User: My target is a ParE-like toxin domain-containing protein, or possibly one domain of it.

Target: MIKVQLSNDNVLRVHYKAPQRIITKAVQLANEFINGSLLPRKLSNGKLRVIDVDTNNRIVIESTGKINLYEHQQYNKKIKLISR

Starting minibinder: MSFDYLEAKVKYSSEKGIKELVKKIVSYLGNISVEEVLKIANKLEEKLKNEKEDETIIAVIPAKTKDGKEAFLTVSLKKKGDDVYLSLALEEKN

Here is the predicted structure of the unmutated complex.
Amino acid sequence: MIKVQLSNDNVLRVHYKAPQRIITKAVQLANEFINGSLLPRKLSNGKLRVIDVDTNNRIVIESTGKINLYEHQQYNKKIKLISR
Amino acid sequence: MSFDYLEAKVKYSSEKGIKELVKKIVSYLGNISVEEVLKIANKLEEKLKNEKEDETIIAVIPAKTKDGKEAFLTVSLKKKGDDVYLSLALEEKN
Repeated sequence: MIKVQLSNDNVLRVHYKAPQRIITKAVQLANEFINGSLLPRKLSNGKLRVIDVDTNNRIVIESTGKINLYEHQQYNKKIKLISR
Repeated sequence: MSFDYLEAKVKYSSEKGIKELVKKIVSYLGNISVEEVLKIANKLEEKLKNEKEDETIIAVIPAKTKDGKEAFLTVSLKKKGDDVYLSLALEEKN
């Protein structure tokens, strides 16, 4: 498991060996979400919030407050499982 | 003149080896000291000690190069079995 430190004792959970540039960008976006300057989009079932890092990378915020980085294929599998 | 990306690794076992690696990477930076990086690495090691499984803990720190370009310094500790490895990566901001 890869854990990246975020603001206010939050943690970004990274679920694949993401390139350094992607980790850096994801940290910036996640901290903007934490400080309230970025609003994630909601999935249709309302249980998940999502931030697009780029075409292949997604930040998923769970209802528990856990913040995750997925590669696009992992994201597609994960949202199918959760949003049932 | 410029770098896009630099990375170096060392086993997190002896202060001398760690300090040499940190000094090498920090030599590209104008606003971060060797001591500051060592403090960050020590904090990450404290968090890593609480984990029983293999784990990687990362901090991403905004930085500036000596010629004033914006950069990011990534400090990473990886636990692999009984061993811990320090990785430093330096990336210029696009």

How does this design sit on the target?

Expert: All structures and outcomes here come from computation, not experiment. The binder's second strand pairs with the target's N-terminal strand, with backbone hydrogen bonds from Thr56 and Ile58 to target Met1, Lys3 and Gln5. Binder Glu51 and Glu55 form salt bridges with that lysine. Alongside, binder Tyr5, Val60, Phe72, Thr74 and Glu91 meet a target helix between Gln20 and Gln28.

User: If Ile57 to Leu were the only difference in the binder, would binding remain the same?

Expert: Yes, it is predicted to stay about the same. This strand side chain shifts from target Gln5 to Lys3. Binder Lys47 gains a hydrogen bond to Gln5, while Glu51 loses its salt bridge. The start remains the working design.

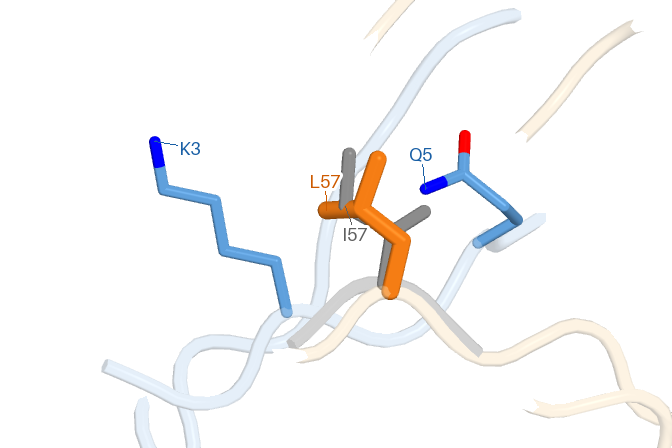
Ile57 to Leu near target Lys3 and Gln5, with the old side chain gray, the new one orange and target residues blue. Each close-up shows one of several predicted models, with close polar atoms joined by dashes; the text follows the consensus of the predictions, so the two can differ.

User: Should I expect Lys47 to Gln to leave binding intact, or change it?

Expert: Leave it intact, by prediction. This second-helix residue trades packing against target Gln5 for a hydrogen bond to it, and binder Ile57 loses touch with Gln5. Lys47 stays.

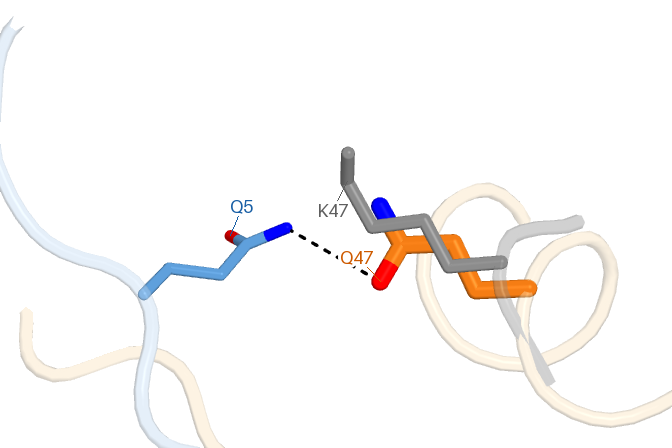
Lys47 to Gln beside target Gln5.

User: Does Glu55 to Thr give better affinity than the working design has?

Expert: Yes, better predicted affinity. The salt bridge to target Lys3 goes, and threonine only grazes target Met1, but binder Asp54 gains a backbone hydrogen bond with Met1. Threonine favors strands, so it may steady this end of the pairing. This variant becomes the working design.

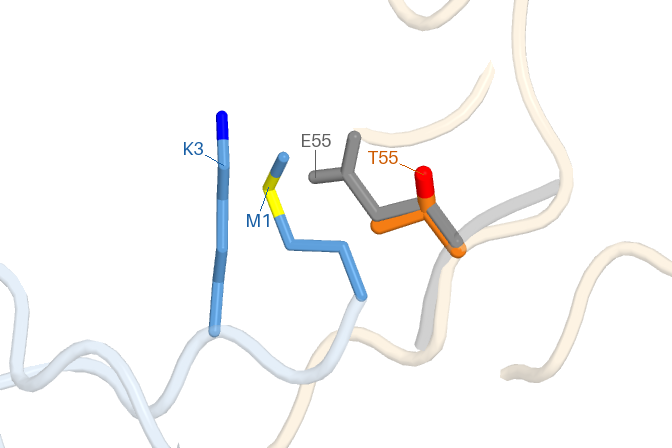
Glu55 to Thr with target Met1 and Lys3.

User: Would ordering Asp54 to Met with Ile58 to Tyr give me a better binder?

Expert: No, a far worse one is predicted, with no reliable placement on the target. Ile58 normally rests against target Val4 within the strand pairing, where tyrosine may be too bulky, but the loop substitution at 54 could also be responsible.

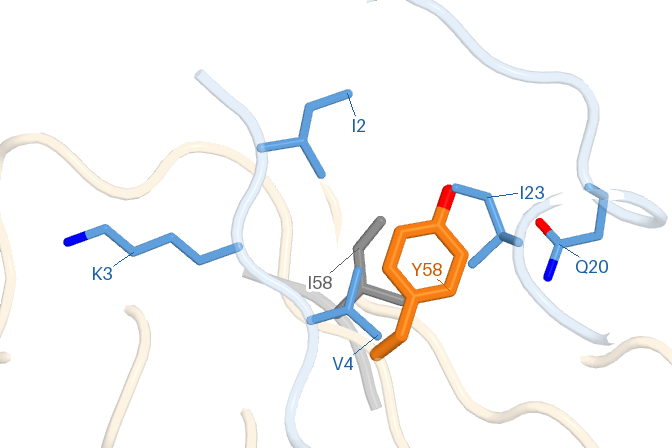
Ile58 to Tyr among target Ile2, Val4 and Ile23.

User: Would you expect Glu51 to Thr to help the binder engage?

Expert: No, I expect it to hinder engagement. The loop glutamate pairs with target Lys3, whereas threonine makes no lasting contact, probably lacking the reach and charge. A salt bridge from binder Glu91 to target Arg21 also disappears.

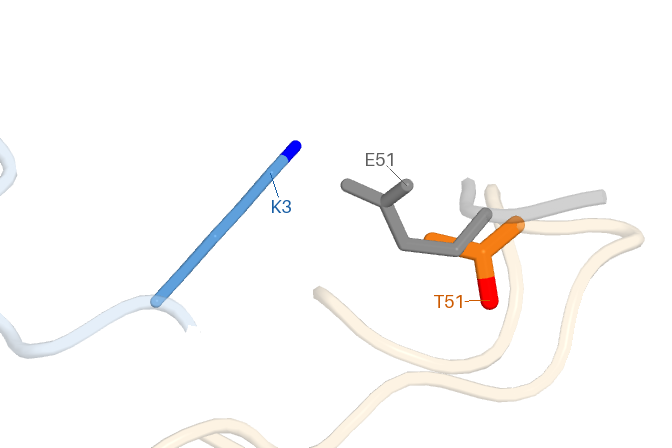
Glu51 to Thr near target Lys3.

User: If Thr56 to Val and Ile57 to Asn were the only differences, would binding remain the same?

Expert: No, predicted binding falls sharply. Val56 keeps the backbone bonds to target Met1 and Lys3, but Asn57 gives up packing against Gln5 and only brushes Lys3. Binder Phe72 loses target Gln28, although Leu44 and Lys47 make new contacts with Gln5. Asparagine's poor fit to strands may matter, but neither substitution is tested alone.

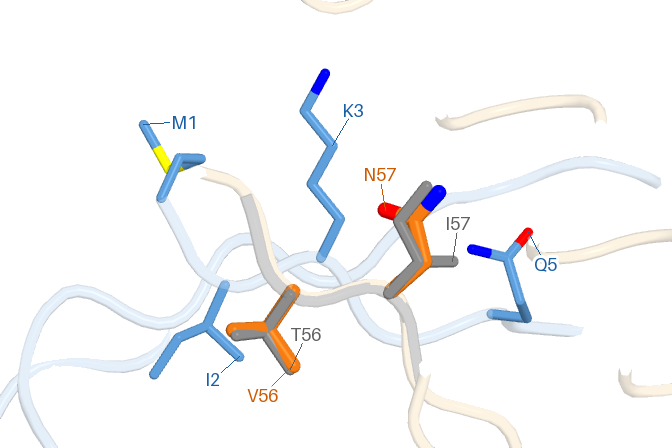
Thr56 to Val and Ile57 to Asn opposite target Met1, Ile2, Lys3 and Gln5.

User: Should Thr55 to Gly with Val60 to Leu leave binding intact, or change it?

Expert: Change it, much for the worse, in the prediction, and no convincing complex emerges. Glycine may loosen the strand near target Met1, or leucine may crowd the spot where valine meets target Val27.

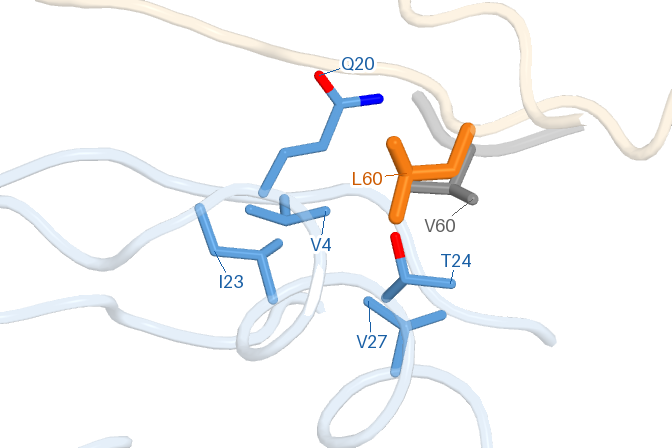
Val60 to Leu among target Val4, Ile23, Thr24 and Val27.

User: Does Thr55 to Glu with Asp82 to Asn improve affinity?

Expert: No, computed affinity is poorer. Glu55 regains its salt bridge to target Lys3, and binder Asp54 loses its backbone bond to Met1. Loop position 82 has no stable target contact either way. This mirrors the earlier single substitution at 55, suggesting that an extra salt bridge need not pay off.

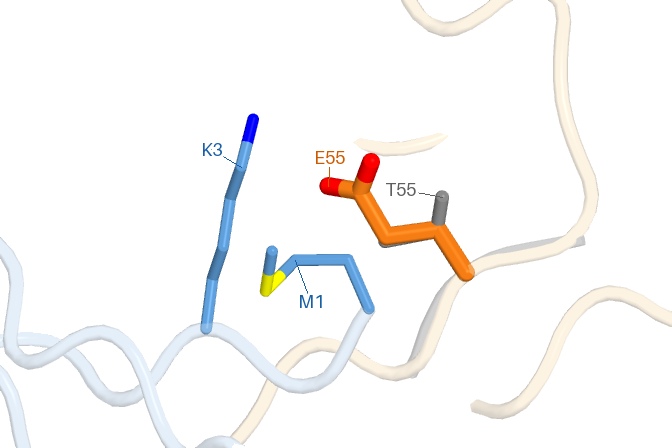
Thr55 to Glu with target Met1 and Lys3.

User: Would ordering Glu51 to Phe with Phe72 to Tyr get me a better binder?

Expert: No, the predicted binder is much worse, and its position on the target is uncertain. Phenylalanine cannot keep the salt bridge to target Lys3, and tyrosine adds a hydroxyl where the ring meets target Thr24 and Gln28. Either could contribute.

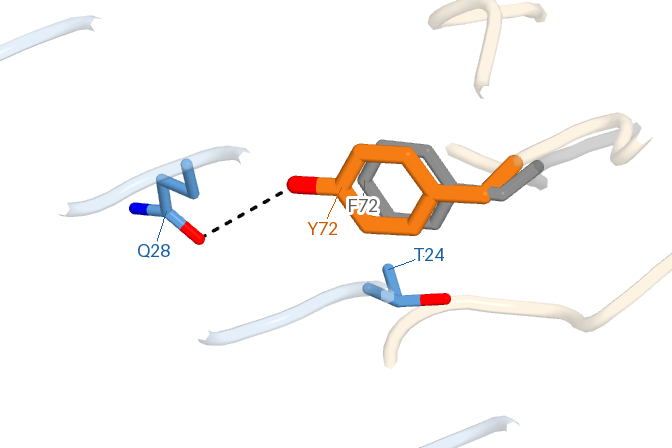
Phe72 to Tyr beside target Thr24 and Gln28.

User: Would you expect Ile57 to Trp with Val60 to Ile to help?

Expert: No, modelled engagement seems unaffected. Trp57 leaves target Gln5 for Lys3 and Val11, while Ile60 keeps target Val27 and adds Val4, Ile23 and Thr24. The wider contact brings no clear benefit, so neither is carried forward.

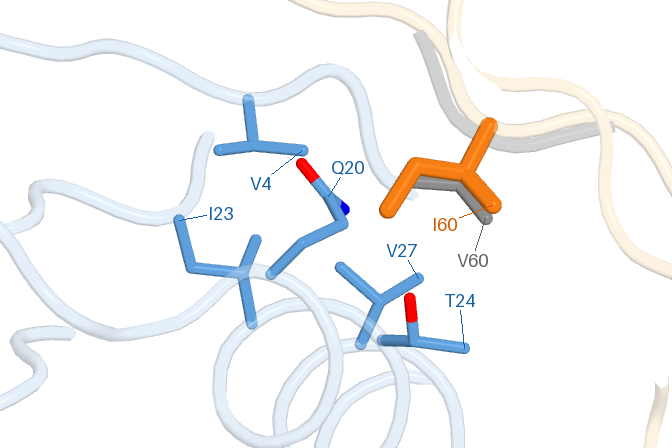
Val60 to Ile among target Val4, Ile23, Thr24 and Val27.

User: With only Ile58 to Met and Ser87 to Thr, would binding remain the same?

Expert: No, it is predicted to increase. Met58 keeps the backbone bonds and reaches target Ile2 and Ile23 as well as Val4. Binder Glu51, Thr55 and Ile57 settle against target Lys3, though Asp54 loses its bond to Met1 and Ile57 leaves Gln5. Flexible methionine plausibly fits the hydrophobic patch between the target's strand and helix. Position 87 makes no steady contact, but threonine could support the binder's sheet, so the credit cannot be assigned. Both enter the working design.

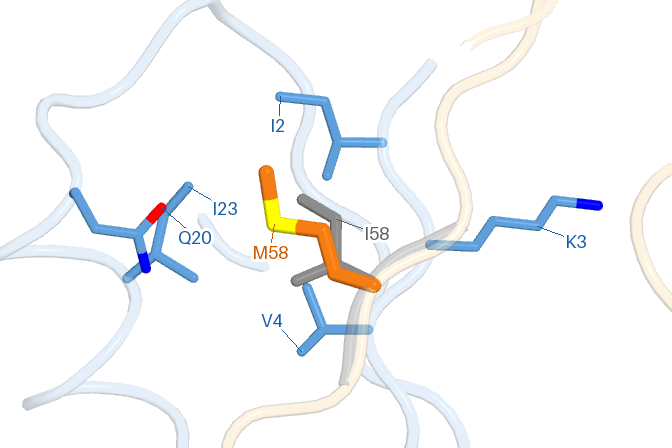
Ile58 to Met among target Ile2, Val4 and Ile23.

User: Should I expect Lys43 to Arg with Ile57 to Leu to preserve binding, or change it?

Expert: Preserve it, according to the prediction. Helix position 43 has no lasting target contact, and Leu57 lies against target Lys3 as isoleucine does. Some neighboring packing on target Lys3 and Gln5 is lost at no evident cost. The working design is unchanged.

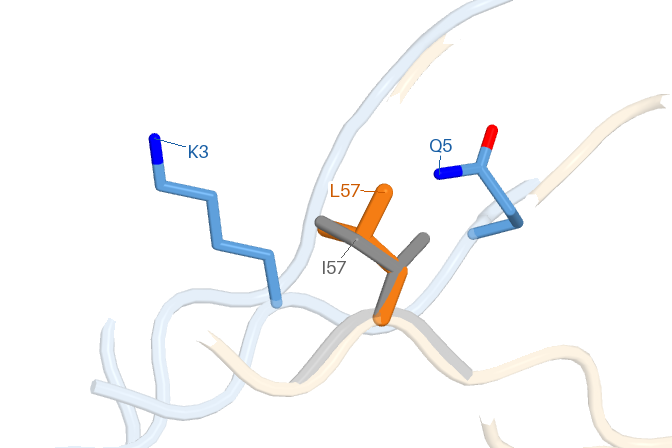
Ile57 to Leu near target Lys3 and Gln5.

User: Does Leu44 to Tyr give better affinity?

Expert: No, poorer predicted affinity. From the second helix, tyrosine presses against target Gln5, which leucine hardly reaches. However, binder Lys47 loses Gln5, and Glu51 and Ile57 lose their packing on target Lys3. The larger ring may displace useful neighbors.

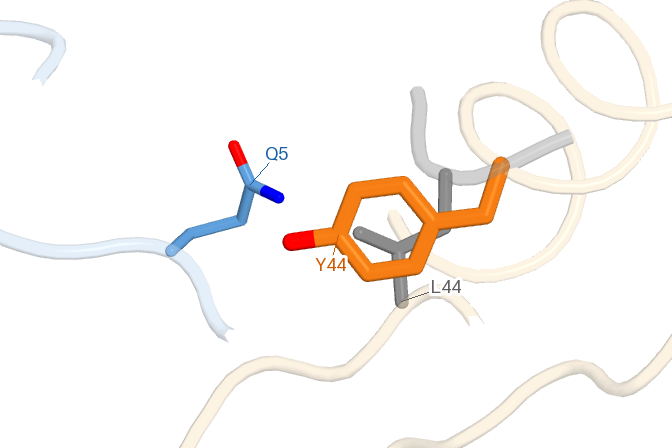
Leu44 to Tyr beside target Gln5.

User: Would ordering Phe72 to Leu give me a better binder than I have now?

Expert: No, it is predicted to be far worse. This third-strand residue keeps target Thr24 but loses Gln28, and a new contact from binder Val60 to Thr24 does not compensate. The aromatic ring seems to span a helical turn that leucine cannot.

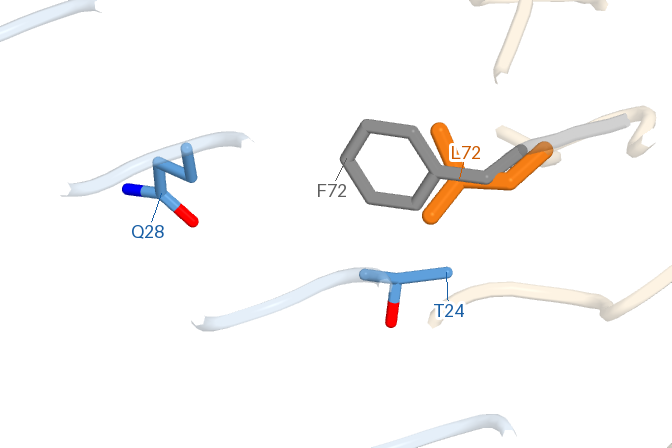
Phe72 to Leu beside target Thr24 and Gln28.

User: Would you expect Met58 to Asp to help engagement?

Expert: No, I expect it to hinder engagement severely, as no trustworthy bound arrangement appears. Aspartate would put a charge against target Ile2, Val4 and Ile23, where shedding its water is probably costly.

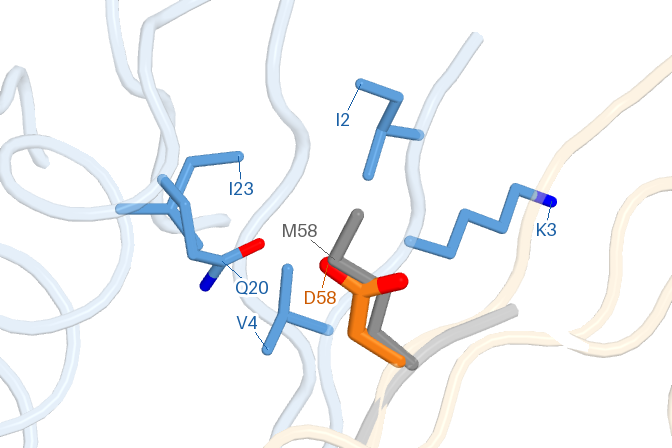
Met58 to Asp, laid onto the earlier design's pose, near target Ile2, Val4 and Ile23.

User: If Glu91 to Ser were the only difference, would binding remain the same?

Expert: No, computed binding decreases. From the fourth strand, glutamate lies against target Arg21 and hydrogen-bonds to Thr24, and serine appears too short for either. Binder Asp4 also loses its salt bridge to Arg21, although Leu44 gains contact with target Gln5.

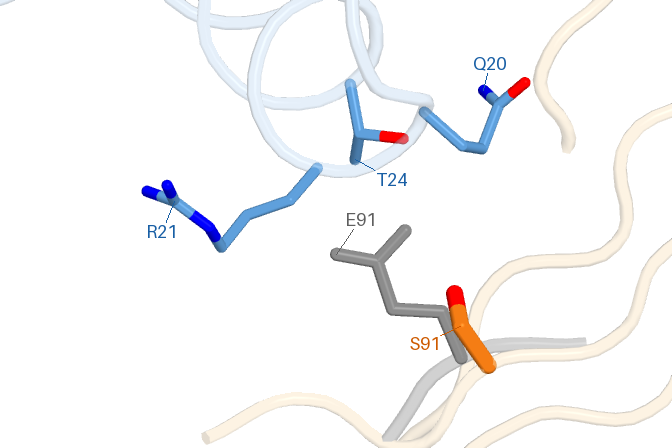
Glu91 to Ser near target Gln20, Arg21 and Thr24.

User: Which design comes out best, and what does this target want?

Expert: The best carries Glu55 to Thr, Ile58 to Met and Ser87 to Thr. It is predicted to bind far better than the start, with a confidently modelled interface.

Final design: MSFDYLEAKVKYSSEKGIKELVKKIVSYLGNISVEEVLKIANKLEEKLKNEKEDTTIMAVIPAKTKDGKEAFLTVSLKKKGDDVYLTLALEEKN

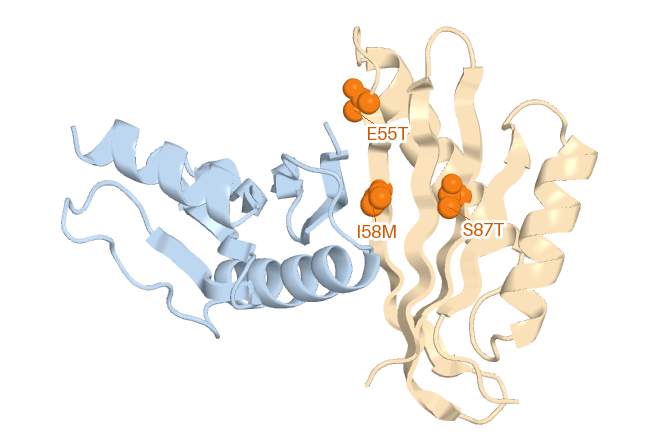
The final complex, with the target pale blue, the binder pale orange and side chains that differ from the start as orange spheres.

The predictions favor a binder strand that pairs with the target's N-terminal strand through positions 56 and 58. They prefer threonine to glutamate at 55, and a flexible hydrophobic methionine at 58, tested together with Thr87. Glutamate at 51 suits target Lys3, while position 57 tolerates several hydrophobic side chains.

Against the target helix, they favor valine or possibly isoleucine at 60, phenylalanine at 72 and glutamate at 91. Binder Asp4, Tyr5 and Thr74 also touch this helix, but no variant tests them.

They disfavor aspartate at 58, tyrosine at 44, and the shorter side chains tried at 51, 72 and 91. Gly55, Asn57 and Tyr58 also deserve caution, though each appears only alongside another substitution.